The target is an anti-sigma factor antagonist from Saccharomonospora, possibly a single domain of the full protein. Its site is a mostly helical surface with both hydrophobic and charged side chains, and the binder is a 118-residue nanobody (VHH).

Target sequence: MACTKDDLDLLVERPVAGLVVIRVAGEIDILGAPTLRRCIESCVAGASALVLDLSGTTFFGAAGLSVLVRTSALVERRHVRWALVCPTAVLRPLRVTDLDRELPVCTDFAEAVAVAASPALS

Starting nanobody: EVQLVESGGGVVQPGGSLRLSCAASGFGFLYFIMAWYRQAAGIERELIASIDFEGDTNYVDSVKGRFTISRDNSENTMYLQMNSLRAEDTGLYYCARISRYRPVADYWGQGTLVTVSS

The site comprises target Ala62, Leu65, Ser66, Val69, Arg70, Ser72, Ala73, Glu76, Thr97, Leu99, Arg101 and Glu102 in helices, and Asp98 in a loop. Numbering runs sequentially along each chain and follows no antibody scheme.

None of these nanobodies has been made or assayed, so all structures and binding effects are predictions. Each variant is built on and compared with the template, the best design up to that point. Its swaps carry forward only if it becomes the new template.

## Variant 1: E54W + D106K

Binder Glu54 in CDR2 forms a salt bridge with target Arg70, while Asp106 in CDR3 lies near the like-charged target Glu102. With both swapped, predicted affinity falls sharply. No reliable binding pose emerges. Losing the Arg70 pairing may outweigh any relief of repulsion, though the two effects cannot be separated.

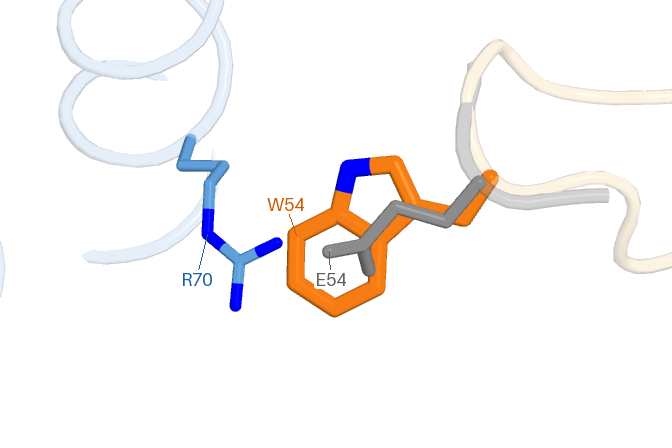
The E54W swap beside target Arg70, with the old side chain in gray, the new one in orange and the target in blue. Throughout, dashed lines are the polar contacts of just the one model drawn; a bond that most other predictions lack is treated as absent in the text.

## Variant 2: Y31F + P103K

Binder Tyr31 in CDR1 rests against target Leu65, Ser66, Val69, Thr97 and Leu99, and Pro103 in CDR3 has no lasting contact. This pair is expected to enhance affinity greatly, and the variant becomes the template.

Phe31 covers the same patch, Lys103 forms a salt bridge with target Glu76, and binder Arg100 gains contact with target Ala73. Added positive charge beside an acidic residue is a plausible reason, but neither swap is tried alone.

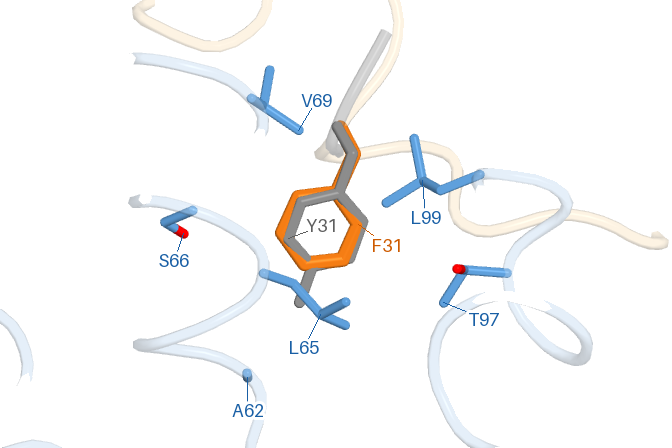
Y31F among target Ala62, Leu65, Ser66, Val69, Thr97 and Leu99.

## Variant 3: G28S + R100E

Binder Gly28 in CDR1 makes a backbone-to-backbone hydrogen bond with target Thr97. Arg100 in CDR3 touches target Ala73, pairs with Glu76 and has a backbone hydrogen bond to Glu102. Computed binding goes down steeply, leaving no dependable model of the complex. A glutamate between the target's acidic residues is probably repelled, and serine may crowd the close backbone approach.

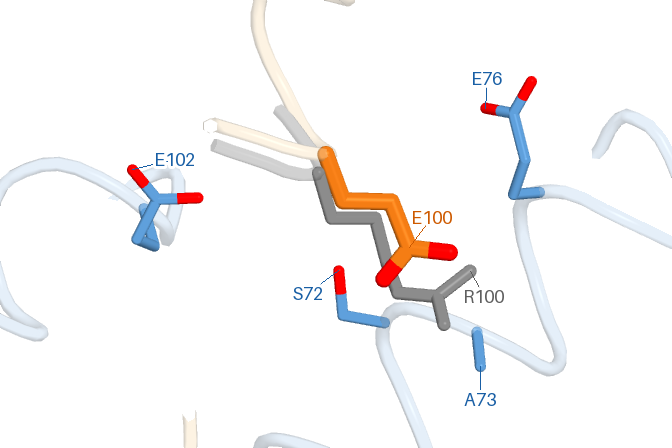
R100E with target Ser72, Ala73, Glu76 and Glu102.

## Variant 4: S99P + K103R

In the template's CDR3, Ser99 hydrogen-bonds to target Glu102 and Lys103 pairs with target Glu76. The combination is predicted to be strongly deleterious, and the nanobody's placement becomes uncertain. Since arginine keeps the charge, proline is the likelier cause: it removes a hydroxyl and restricts the loop backbone.

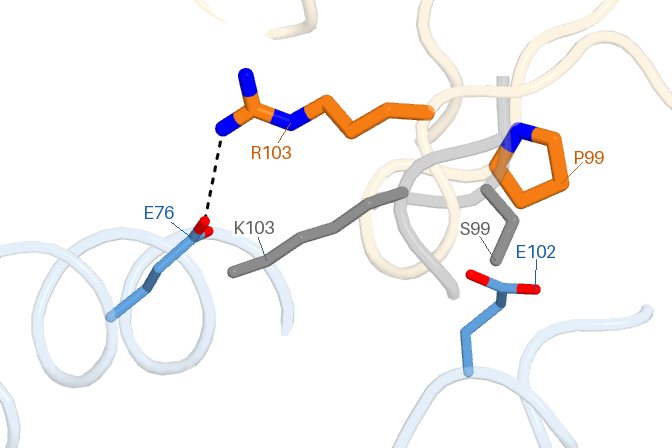
K103R and S99P with target Glu76 and Glu102.

## Variant 5: F32N + R97Y

Binder Phe32 in CDR1 lies against target Asp98, Leu99 and Glu102, and Arg97 in CDR3 forms a salt bridge with the same Asp98. Predicted affinity falls far below the template's. The new contacts cannot be assigned, but giving up both an aromatic surface and a positive charge plausibly weakens the hold around Asp98.

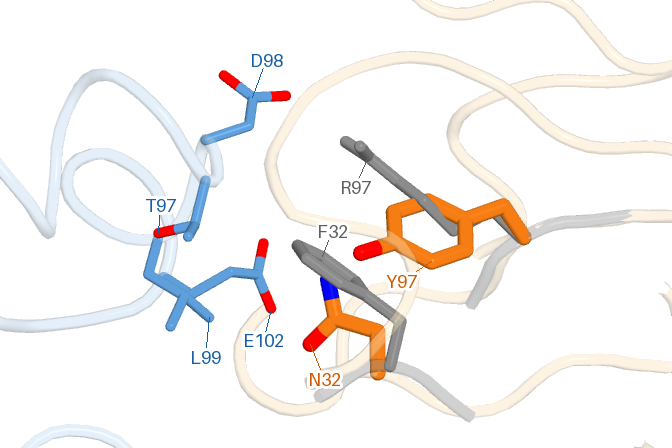
F32N and R97Y, laid onto the template's pose, with target Thr97, Asp98, Leu99 and Glu102.

## Variant 6: F27R + S99D

Binder Phe27 in CDR1 only grazes target Thr97 and Asp98, whereas Ser99 hydrogen-bonds to target Glu102. These swaps are expected to reduce affinity substantially, and no convincing pose is found. Aspartate would put negative charge next to Glu102. Phe27 may also help shape CDR1, a role its faint target contacts would not reveal.

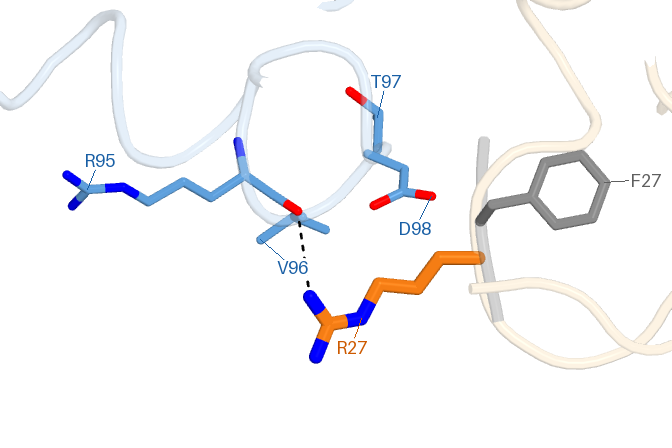
F27R near target Arg95, Val96, Thr97 and Asp98.

## Variant 7: G28E + Y101H

Binder Gly28 bonds to the backbone of target Thr97, and Tyr101 in CDR3 leans on target Glu102, with a backbone hydrogen bond to it as well. Computed binding goes down by a wide margin. With no settled pose, the explanation is tentative: glutamate adds bulk at a close backbone contact and negative charge near target Asp98, and histidine may also contribute.

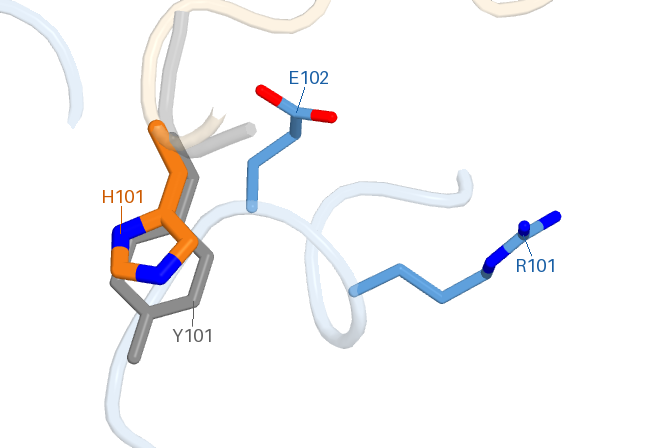
Y101H beside target Arg101 and Glu102.

## Variant 8: G28Y + R100N

The swaps replace binder Gly28, the backbone partner of target Thr97, and Arg100, which engages target Ala73, Glu76 and Glu102. Together they are predicted to be highly deleterious. The binding geometry is unresolved. Asparagine lacks the charge and reach for a salt bridge to Glu76, and a tyrosine ring may not fit where glycine sits.

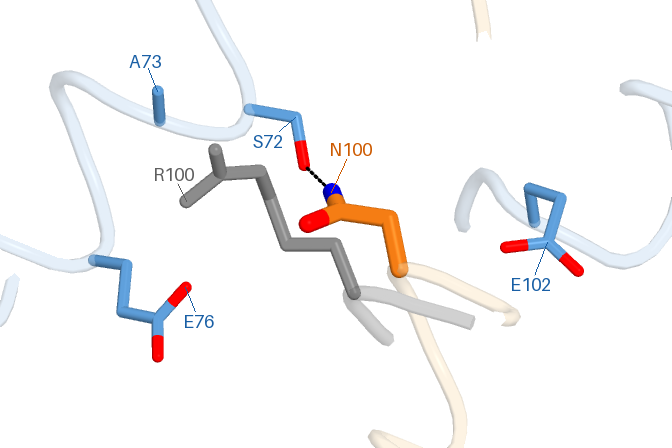
R100N alongside target Ser72, Ala73, Glu76 and Glu102.

## Variant 9: F31Y + F32R

Binder Phe31 covers target Leu65, Ser66, Val69, Thr97 and Leu99, and its neighbour Phe32 covers target Asp98, Leu99 and Glu102. Predicted affinity falls markedly.

Tyr31 keeps the patch except for Thr97. Arg32 hydrogen-bonds to the Asp98 backbone and lies along Glu102 in a salt bridge, while binder Tyr101 loses its backbone bond to Glu102. The new polar contacts apparently fail to make up for an aromatic ring against Leu99, although the swap at 31 may share the cost.

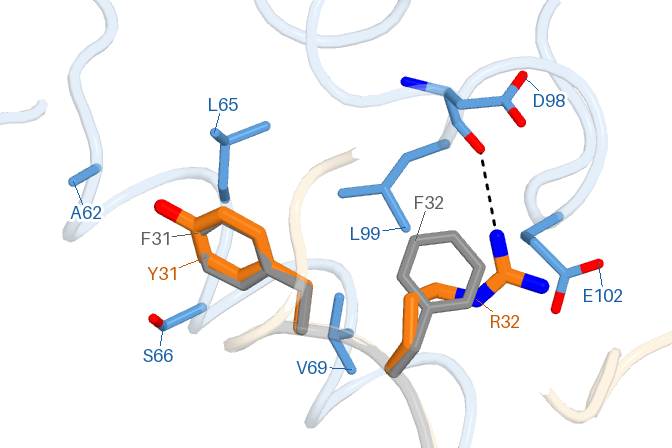
F31Y and F32R with target Ala62, Leu65, Ser66, Val69, Asp98, Leu99 and Glu102.

## Variant 10: G28S + F31L

Both swaps are in CDR1, where Gly28 bonds to target Thr97 and Phe31 sits on the patch around target Leu65, Val69 and Leu99. A large drop in computed binding follows, without a trustworthy pose. Leucine is hydrophobic but may cover the patch less well than a ring, and even a small side chain at 28 could disturb the loop.

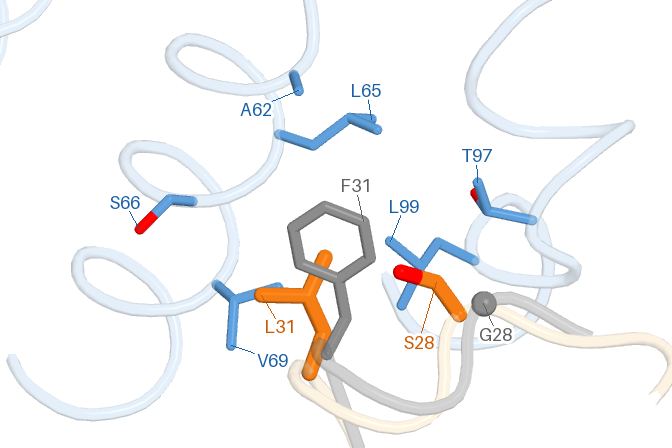
F31L and G28S with target Ala62, Leu65, Ser66, Val69, Thr97 and Leu99.

## Variant 11: G28T + R100H

In the template, Gly28 meets the backbone of target Thr97, and Arg100 reaches target Ala73, Glu76 and Glu102. Replacing them is expected to reduce affinity severely, and the nanobody cannot be placed reliably. Branched threonine allows fewer backbone shapes than glycine, while histidine, short and mostly neutral, is probably a poor partner for Glu76.

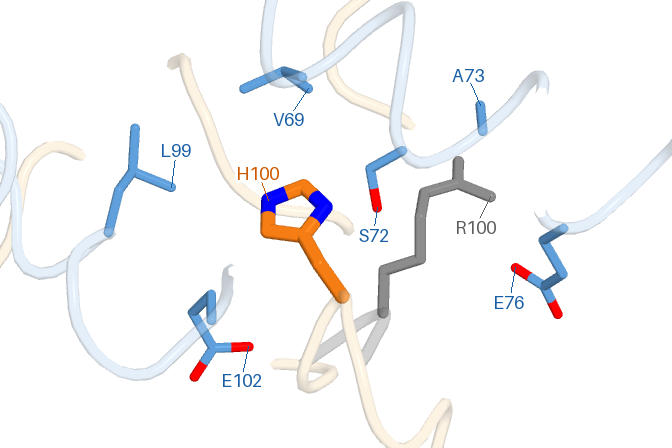
R100H with target Val69, Ser72, Ala73, Glu76, Leu99 and Glu102.

## Variant 12: F53Y + R100K

Binder Phe53 in CDR2 contacts target Val69 and Arg70, and Arg100 contacts target Ala73, Glu76 and Glu102. Predicted affinity falls, though less steeply than in the earlier losses.

Tyr53 retains Val69 but not Arg70. Lys100 keeps the Glu76 salt bridge and the backbone bond to Glu102 but leaves Ala73, and binder Lys103 loses its own bridge to Glu76. This suggests that charge alone does not replace arginine's shape, although the added hydroxyl at 53 could equally be responsible.

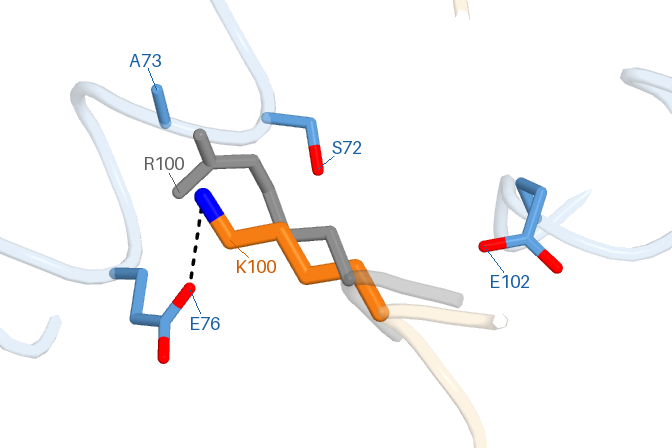
R100K beside target Ser72, Ala73, Glu76 and Glu102.

## Variant 13: G28H + R97H

Histidine replaces both binder Gly28, which bonds to target Thr97, and Arg97, which pairs with target Asp98. The result is predicted to be very deleterious, and no clear docking arrangement remains. The swaps may loosen neighbouring attachment points together, one through added bulk and the other through lost charge.

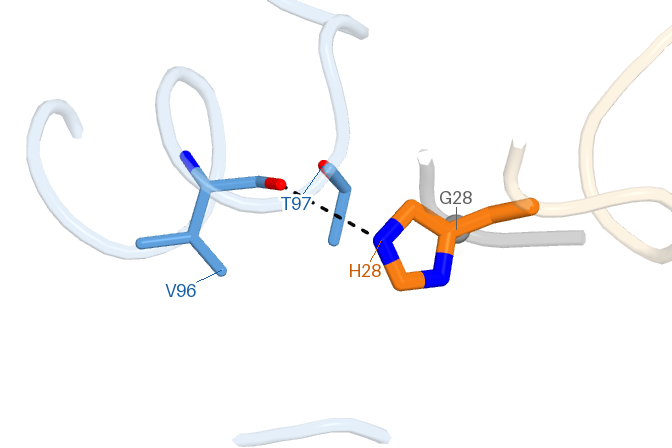
G28H next to target Val96 and Thr97.

## Variant 14: F53Y + R97H

The template's Phe53 rests on target Val69 and Arg70, and its Arg97 bridges to target Asp98. Computed binding goes down heavily, and the pose is too uncertain to interpret. F53Y also appears in the milder loss of variant 12, which hints that the missing Asp98 salt bridge is the larger cost here.

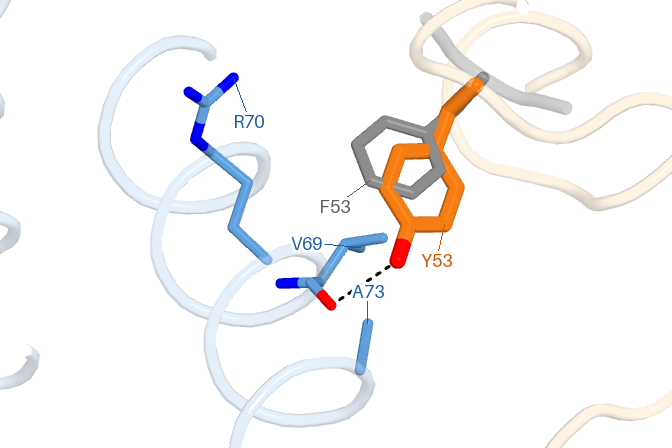
F53Y with target Val69, Arg70 and Ala73.

## Variant 15: F31Y + Y101L

Binder Phe31 sits on target Leu65, Ser66, Val69, Thr97 and Leu99, while Tyr101 touches target Glu102 and has a backbone hydrogen bond to it. Predicted affinity rises, and this variant becomes the template, with Lys103 retained.

Tyr31 holds the patch apart from Ser66. Leu101 still lies against Glu102, without the hydrogen bond, and binder Arg100 gains close contact with target Ser72 and Glu76. Leucine may let CDR3 settle more snugly on that helix, though its effect is not isolated. Both directions of the tyrosine and phenylalanine exchange now occur in improved variants, suggesting that either ring suits position 31.

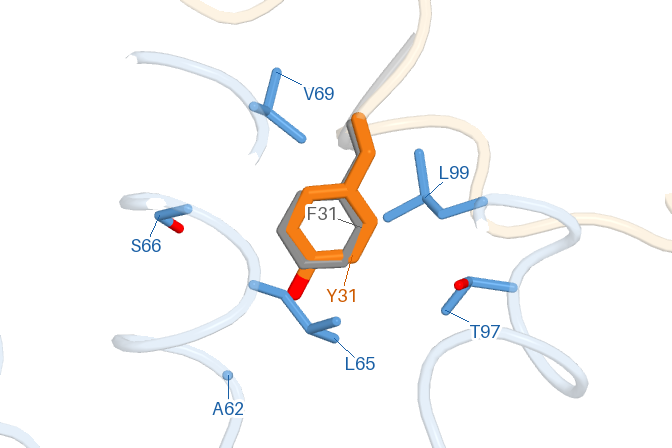
F31Y among target Ala62, Leu65, Ser66, Val69, Thr97 and Leu99.

## Variant 16: F32L + I98N

Binder Phe32 spans target Asp98, Leu99 and Glu102, and Ile98 in CDR3 just brushes Glu102. The pair is expected to reduce affinity considerably. Leu32 reaches Leu99 and Glu102 but no longer Asp98, and Asn98 remains marginal to the interface. The smaller side chain at 32 may explain part of the loss, but these modest contact changes do not readily account for its size.

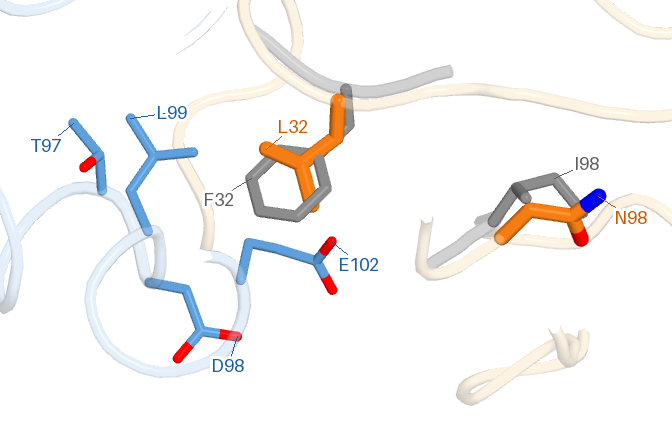
F32L and I98N with target Thr97, Asp98, Leu99 and Glu102.

## Variant 17: G28H + Y107D

Binder Gly28 has its backbone bond to target Thr97, and in this template Tyr107 of CDR3 hydrogen-bonds to target Arg101. Predicted affinity falls a long way, with no credible pose to inspect. Aspartate could in principle pair with Arg101, but it is much shorter than tyrosine, and histidine at 28 may again obstruct CDR1.

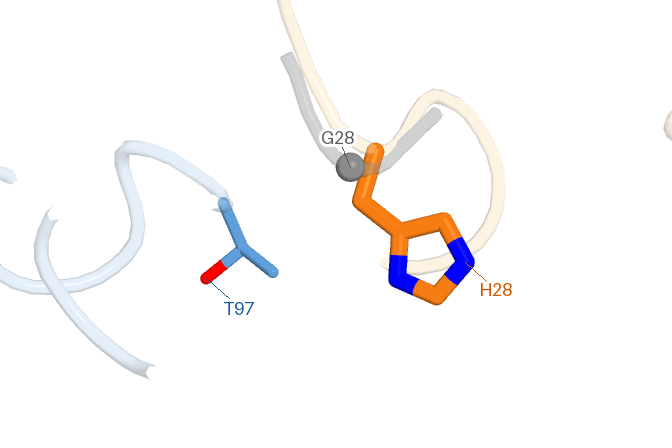
G28H beside target Thr97.

## Variant 18: F32H + S99A

Binder Phe32 presses against target Asp98, Leu99 and Glu102, and Ser99 hydrogen-bonds to that glutamate. Computed binding goes down sharply.

His32 keeps Asp98 and Leu99 and bonds to the backbone of target Thr97, and binder Tyr31 gains a bond to the backbone of target Ala62. However, His32 leaves Glu102, Ala99 scarcely reaches it, and binder Arg100 loses its snug fit against target Ser72, Ala73 and Glu76. The new hydrogen bonds seem not to compensate for a looser CDR3.

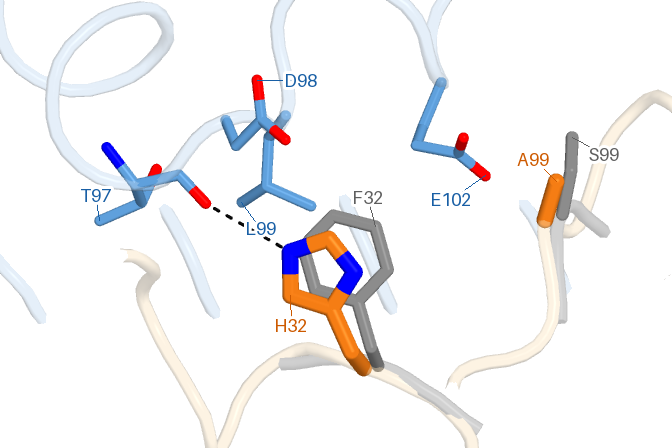
F32H and S99A with target Thr97, Asp98, Leu99 and Glu102.

## Variant 19: G28H + R100Y

Binder Gly28 bonds to target Thr97, while Arg100 lies along target Ser72, Ala73 and Glu76, pairing with the last and making a backbone bond to Glu102. The swaps are predicted to be strongly deleterious, and the modelled complex is unreliable. Tyrosine offers surface but no positive charge for Glu76, and bulk at 28 probably adds to the problem.

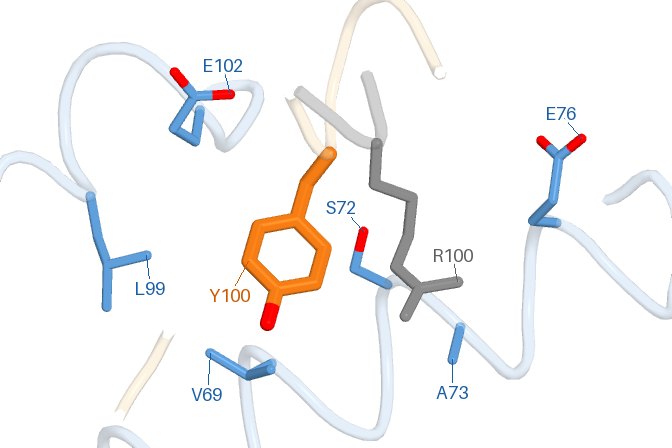
R100Y with target Val69, Ser72, Ala73, Glu76, Leu99 and Glu102.

## The resulting design

Variant 15 is the best design overall, with predicted affinity far above that of the starting nanobody. Its net swaps are Y101L + P103K, since position 31 returns to tyrosine. The modelled interface is only moderately certain.

Final nanobody: EVQLVESGGGVVQPGGSLRLSCAASGFGFLYFIMAWYRQAAGIERELIASIDFEGDTNYVDSVKGRFTISRDNSENTMYLQMNSLRAEDTGLYYCARISRLRKVADYWGQGTLVTVSS

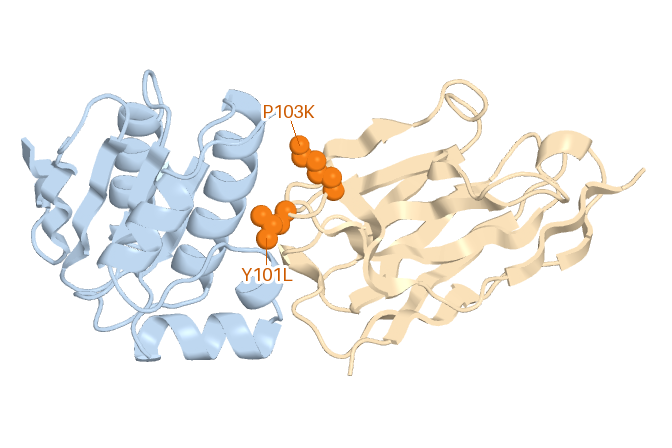
The whole final complex, with the target in pale blue, the binder in pale orange and the side chains that differ from the start as orange spheres.

## What the target wants from a binder

Because swaps always come in pairs, preferences at single positions are inferences. In CDR1, the predictions favor glycine at 28 against the backbone of target Thr97, tyrosine or phenylalanine at 31 over target Leu65, Val69 and Leu99, and phenylalanine at 32 across target Asp98, Leu99 and Glu102. In CDR2 they favor Phe53, which finally rests on target Ser66 and Val69, and an acidic Glu54 opposite target Arg70.

For CDR3, the predictions favor positive charge and hydrogen-bond donors facing the target's acidic residues: binder Arg97 for Asp98, Ser99 for Glu102, and Arg100 for Glu76 and the helix surface beside it. Binder Tyr107 adds a hydrogen bond to target Arg101. Leu101 and Lys103 each arrive with a predicted gain, although the Lys103 salt bridge is not among the final design's steady contacts.

The predictions argue against any side chain at binder position 28, against replacing Phe32 or either of those arginines, and against acidic residues at 99 or 100. They also disfavor trading close packing for extra polar contacts, since variants that make that trade show much lower computed binding.